# Swapping loop residues in a nanobody against UPF0303 protein EBL_c07310

The target was EBL_c07310, a UPF0303 family protein from Enterobacteriaceae.

Target sequence: MTPEQPTLEQQIALCDAQRQRTWLSHFDNHDAWALGNTLYQAAREAGYPMAIDITVNRVCLFSALLPGASGENIDWVRRKRNLVELLGISSWEAGLMLEQRQTTLEARYGVSCRDFAPYGGSYPLQLTGCGIIGTVTVSGAPQRDDHNLVVRTLWAAAGQPLSQWQPVPAR

The site considered here was mostly helical, drawn chiefly from target residues Asp31 to Glu45 and Leu149 to Leu162.

Starting nanobody sequence: EVQLVESGGGLVQPGGSLRLSCVGSGRSFIIYSMGWYRQAPGQEPEFLARIYILGKTDYADSVKGRFTISRDLAKSTVYLQMDYLKPEDTAVYYCNARNFLTDETAWGQGTQVTVSS

All structures and binding changes were computed predictions, not measurements. Each mutant was built on the best design so far, called the parent, and compared with it. The swaps fell in the nanobody's binding loops, CDR1, CDR2 and CDR3, numbered sequentially rather than by an antibody scheme.

## R27E+Y52S+L101D

R27E+Y52S+L101D was predicted to destabilize the complex. The swaps reversed a charge in CDR1, removed an aromatic ring from CDR2 and put an acid in place of a hydrophobic residue in CDR3. Neither the starting design nor this mutant could be placed reliably on the target, so contacts could not explain the loss. The starting design remained the parent.

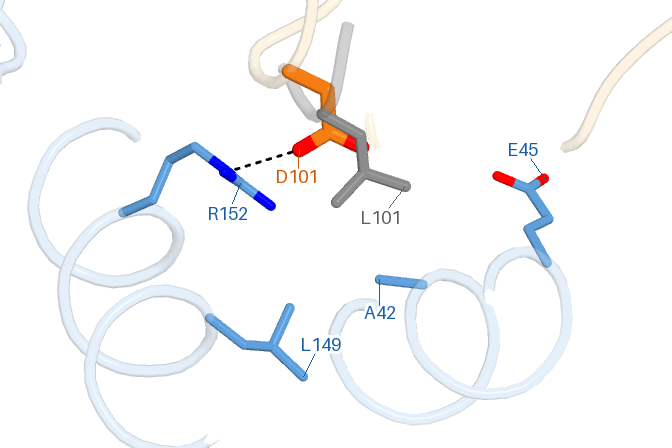
The binder's L101D swap near target Ala42, Glu45, Leu149 and Arg152, with the old side chain gray, the new one orange and target residues blue. Each close-up shows one of several predicted models, with close polar atoms joined by dashes; the description keeps to bonds found in a majority of the models.

## L54P+L101I+D103G

The predicted effect of L54P+L101I+D103G on binding was unfavorable. Proline restricts the backbone and glycine frees it, so CDR2 and CDR3 may both have changed shape, while isoleucine only moved the branch point of binder residue 101. No dependable pose emerged to test that idea, and the mutant was dropped.

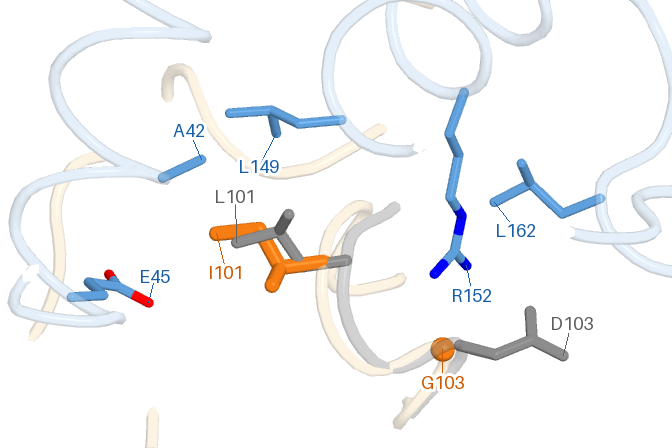
The binder's L101I+D103G swaps near target Ala42, Glu45, Leu149, Arg152 and Leu162.

## I30Y+L54F+F100Y

In modelled affinity, I30Y+L54F+F100Y came out behind the parent. It added aromatic rings to CDR1 and CDR2 and a hydroxyl to the ring of Phe100 in CDR3. Aromatics can bury a lot of surface when they fit, but the binder's placement stayed uncertain, and the swaps were discarded.

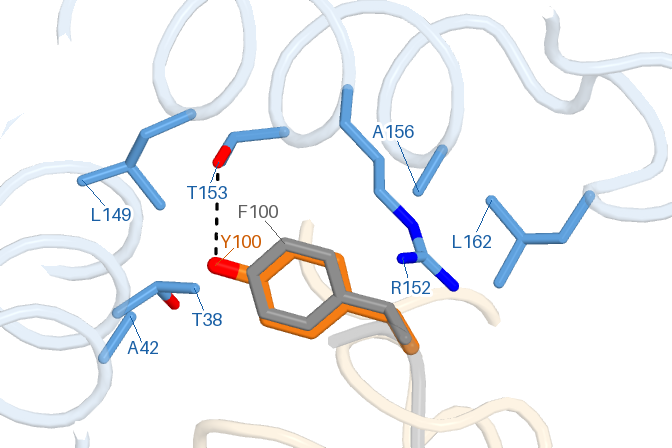
The binder's F100Y swap near target Thr38, Arg152, Ala156 and Leu162.

## I53L+D103G

I53L+D103G lowered this binder's predicted affinity. One swap reshaped a hydrophobic side chain in CDR2, and the other removed an acidic one from CDR3. With no trustworthy picture of either complex, the cause remained open, and the parent stood.

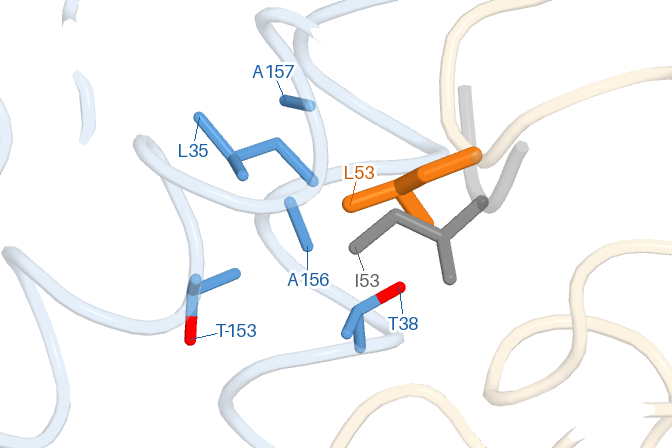
The binder's I53L swap near target Leu35, Thr38, Ala156 and Ala157.

## I53Q+R98I+L101I

With I53Q+R98I+L101I, the binder's expected hold on the target was looser. CDR2 gained a polar amide, while CDR3 lost a positive charge and gained two isoleucines. The mutant found no convincing position from which to read a reason, and it was set aside.

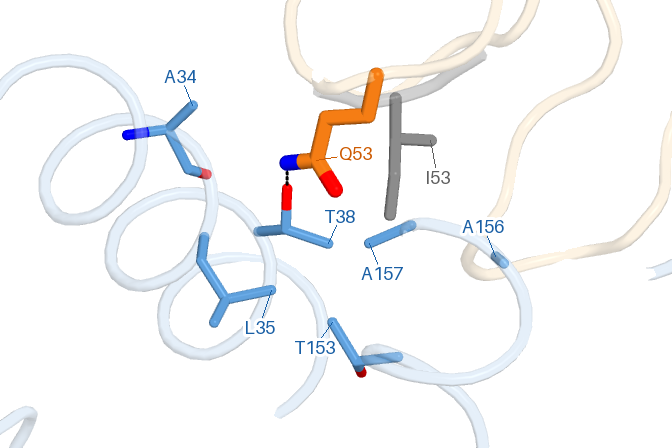
The binder's I53Q swap near target Ala34, Leu35, Thr38 and Ala157.

## I30E+F100N

The computed outcome of I30E+F100N was a less stable complex. Hydrophobic residues in CDR1 and CDR3 gave way to an acid and an amide, both costlier to pull out of water. That may have mattered, though the binding geometry was too uncertain to tell. The starting design was still the parent.

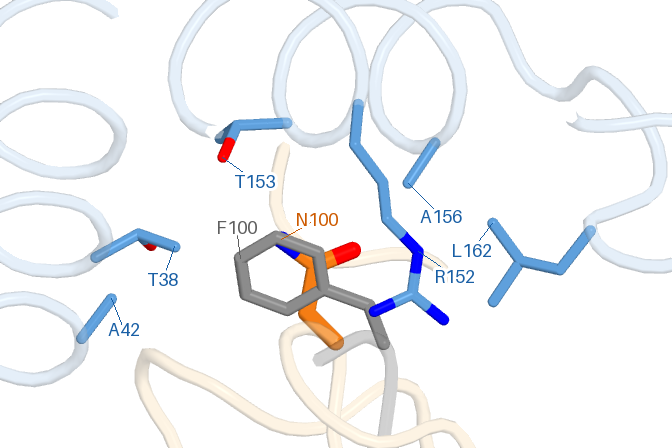
The binder's F100N swap near target Thr38, Arg152, Ala156 and Leu162.

## Y52N+F100I+L101F

For Y52N+F100I+L101F, the predicted effect on binding was strongly favorable. Unlike its parent, this mutant settled into a credible pose. In CDR3, Phe101 lay against target Thr38, Ala42, Leu149 and Arg152. Its neighbor Ile100 touched target Ala156 and Leu162 and made a backbone hydrogen bond to target Arg152. In CDR2, Asn52 hydrogen-bonded to the backbone of target Ala157.

In effect, the CDR3 ring had moved along by one residue. Small helix residues such as alanine and threonine leave room for a ring, while leucine and the stem of arginine offer nonpolar walls, which plausibly suited Phe101. No swap could be credited alone, and all three passed into the new parent.

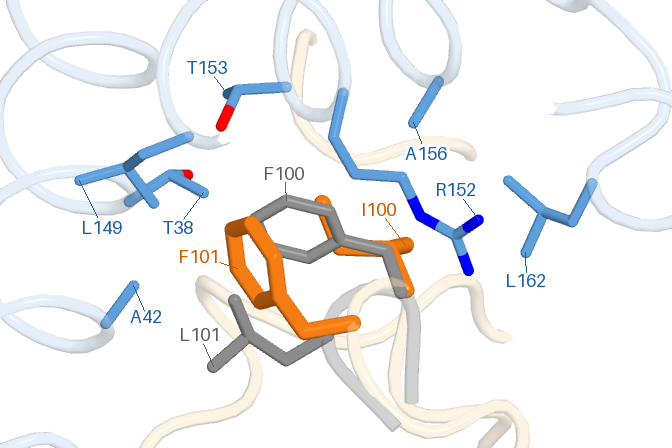
The binder's F100I+L101F swaps near target Thr38, Ala42, Leu149, Arg152, Ala156 and Leu162.

## N52F+I100F

Set against the parent, N52F+I100F came out far behind in predicted affinity. The binder no longer had a well-defined pose. Phenylalanine's side chain could not reproduce the hydrogen bond from binder Asn52 to target Ala157, and a ring may have been too bulky where binder Ile100 had met target Ala156 and Leu162. Either could have done the damage, and neither was kept.

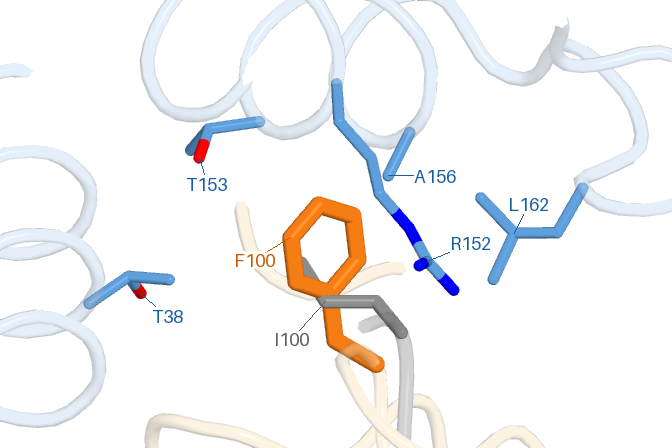
The binder's I100F swap near target Thr38, Arg152, Ala156 and Leu162.

## I31L+I100F

I31L+I100F sharply lowered the modelled affinity. In the parent, Ile31 of CDR1 had rested against target Gln41, but the mutant could not be positioned with confidence and was rejected. Both mutants that restored binder Phe100 had fared badly, suggesting that the surface around target Ala156 preferred isoleucine, although I100F was never tested alone.

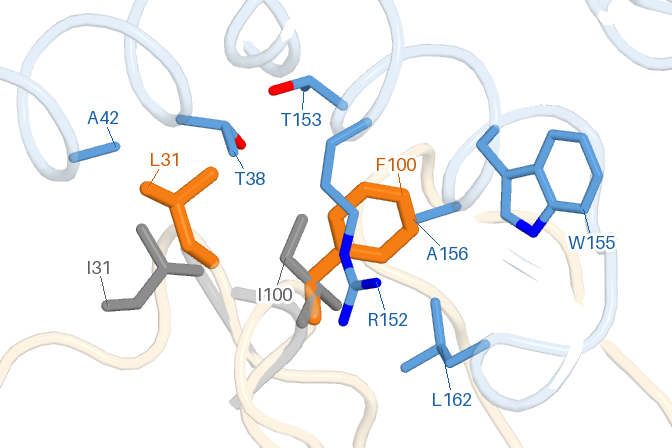
The binder's I31L+I100F swaps, laid onto the parent's pose, near target Thr38, Ala42, Arg152, Trp155 and Ala156.

## I53M+F101D

After I53M+F101D, the predicted hold on the target was far looser. Binder Ile53 had contacted target Thr38 and Ala157, and methionine offered a more flexible but still hydrophobic replacement. The harsher swap exchanged binder Phe101 for a short, charged side chain beside target Ala42 and Leu149. That seemed the likelier reason the pose became unreliable, and the parent was retained.

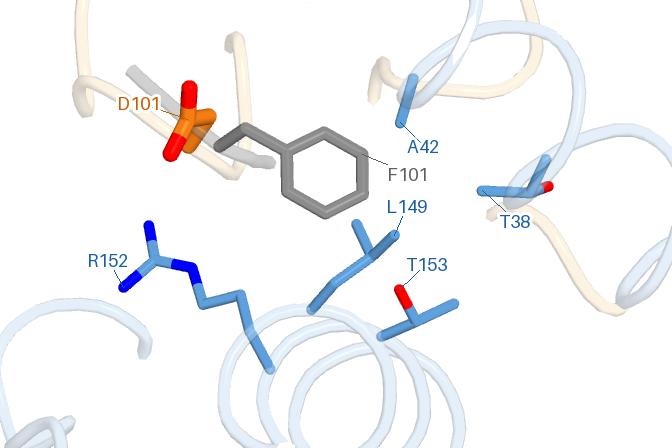
The binder's F101D swap, laid onto the parent's pose, near target Thr38, Ala42, Leu149 and Arg152.

## I31L+I53L

I31L+I53L was predicted to stabilize the complex. Binder Leu31 kept the contact with target Gln41 and also reached Ala42 and Glu45. Binder Leu53 kept target Thr38 and Ala157 while adding Leu35 and Ala156. Nearby, binder Ser28 came against target Gln41, and binder Ile30 lost a backbone hydrogen bond to target Thr38.

Leucine has the same atoms as isoleucine but branches farther from the backbone, which may have spread it better across the helices. Each swap had appeared in a losing mutant, so their value apparently depended on the accompanying residues. This mutant became the parent.

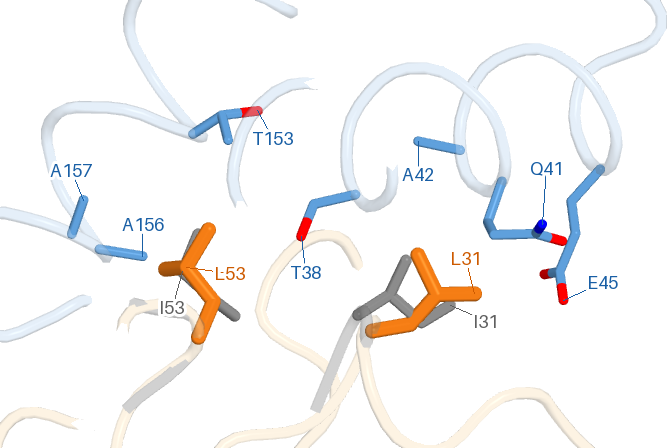
The binder's I31L+I53L swaps near target Thr38, Gln41, Ala42, Glu45, Ala156 and Ala157.

## I100V+F101V

The computed effect of I100V+F101V on binding was strongly unfavorable. In the parent, Ile100 had touched target Ala156, Phe101 had covered target Thr38, Ala42, Leu149, Arg152 and Thr153, and both had made backbone hydrogen bonds to that arginine. The valines stayed hydrophobic but were probably too small to fill the same space. The mutant lacked a reliable pose and was dropped.

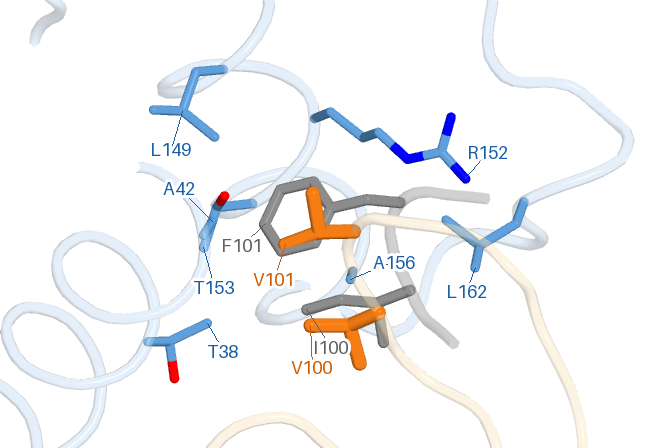
The binder's I100V+F101V swaps near target Thr38, Ala42, Leu149, Arg152 and Ala156.

## L54K+I100E+T102I

The expected affinity of L54K+I100E+T102I fell far behind the parent's. Binder Leu54 had leaned on target Asp31, Leu35 and Ala157, Ile100 on target Ala156, and Thr102 had only grazed target Arg152. The new lysine and glutamate might have paired with target Asp31 and Arg152, yet no clear pose formed. Putting charges into largely nonpolar contacts probably cost more than such pairing could repay. The parent stayed.

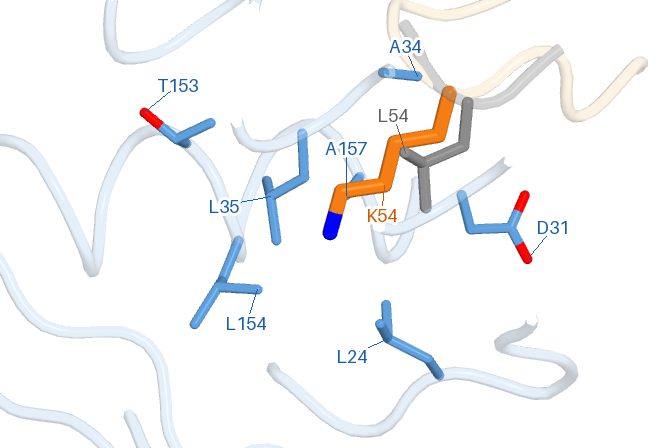
The binder's L54K swap, laid onto the parent's pose, near target Leu24, Asp31, Leu35 and Ala157.

## S28G+D103Y

S28G+D103Y greatly reduced the binder's predicted affinity. Binder Ser28 had contacted target Gln41, and Asp103 in CDR3 had formed a salt bridge with target Arg152. Glycine may have made CDR1 too flexible, or the large tyrosine may have crowded the edge of the interface. The mutant's placement was too doubtful to separate these possibilities, and it was not carried forward.

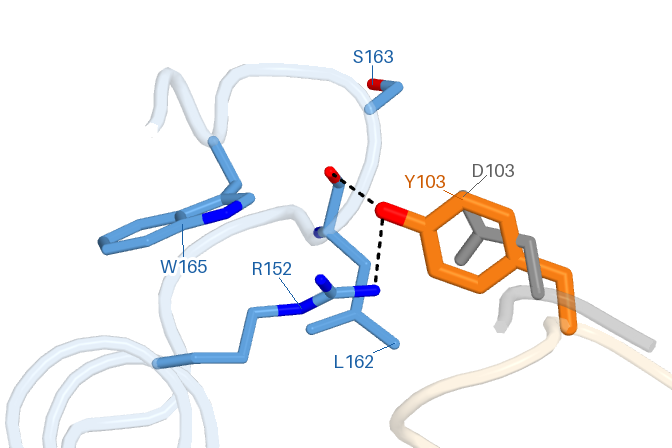
The binder's D103Y swap near target Arg152, Leu162, Ser163 and Trp165.

## D103G+E104K

With D103G+E104K, the modelled hold on the target was tighter. The salt bridge from binder Asp103 to target Arg152 disappeared, and Gly103 merely brushed target Leu162. Binder residue 104 made no lasting contact as either glutamate or lysine.

These contacts did not explain the gain. CDR3 may have benefited from a freer backbone or a less negative charge, though D103G had also been part of two losing mutants of the starting design. The salt bridge was evidently dispensable in this setting, and both swaps were kept.

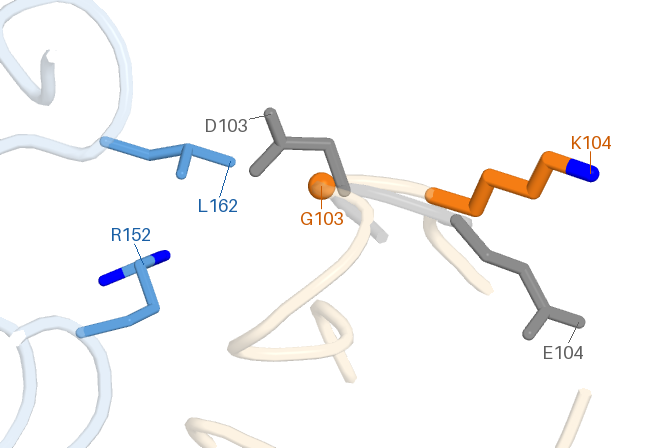
The binder's D103G+E104K swaps, shown with target Arg152 and Leu162.

## S28P+L31E+L54R

S28P+L31E+L54R was predicted to destabilize the complex severely, and the binder took a different pose. Its residue 28 moved from target Gln41 to Pro167. Binder Glu31 formed a salt bridge with target Arg152, away from the Gln41, Ala42 and Glu45 patch that leucine had covered. Binder residue 54 left target Asp31, Leu35 and Ala157 for Gly47 and Pro49, with a hydrogen bond between its backbone and that of target Ala46. Replacing the leucines with charged residues probably spoiled the original fit, though proline could have contributed. The mutant was rejected.

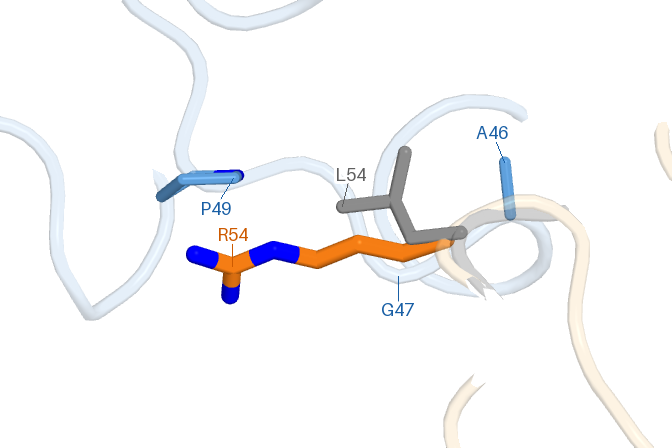
The binder's L54R swap, with the parent laid onto the mutant's pose, near target Ala46, Gly47 and Pro49.

## The resulting design and the target's preferences

The best design overall was the D103G+E104K mutant, which differed from the start by I31L+Y52N+I53L+F100I+L101F+D103G+E104K. Its predicted binding was far better than the starting design's, although confidence in the interface was only moderate.

Final sequence: EVQLVESGGGLVQPGGSLRLSCVGSGRSFILYSMGWYRQAPGQEPEFLARINLLGKTDYADSVKGRFTISRDLAKSTVYLQMDYLKPEDTAVYYCNARNIFTGKTAWGQGTQVTVSS

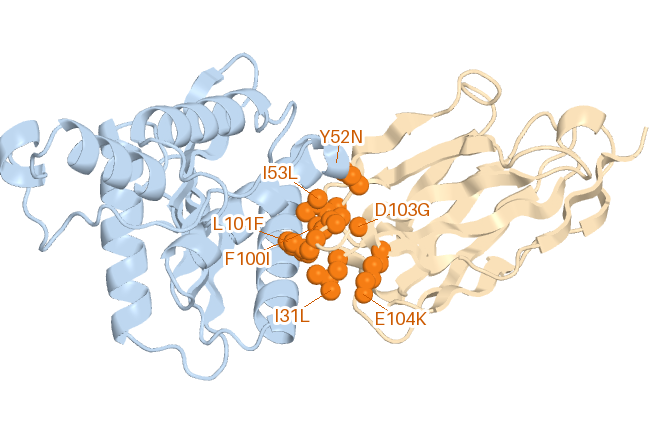
The whole final complex, with the target pale blue, the binder pale orange and side chains that differ from the start as orange spheres.

The predictions favored well-fitted hydrophobic side chains from all three loops. In CDR3, that meant an aromatic Phe101 against target Thr38, Ala42, Leu149, Arg152 and Thr153, beside a branched Ile100 that met target Ala156 and made a backbone hydrogen bond to target Arg152. In CDR2, it meant a small polar Asn52 bonded to the backbone of target Ala157, with Leu53 and Leu54 covering the surrounding surface. In CDR1, Leu31 lay along target Gln41, Ala42 and Glu45. Binder Gly103 and Lys104 were favored as a pair, for unclear reasons.

Unchanged binder residues completed the interface: Arg27 formed a salt bridge with target Glu45, Ser28 and Ile30 met target Gln41, and Arg98 lay against target Leu162.

The predictions argued against charges at binder positions 31, 54, 100 and 101, rings at 52, 100 and 103, and shrinking 100 and 101 together. Because every mutant combined swaps, each of these position-level preferences remained an inference.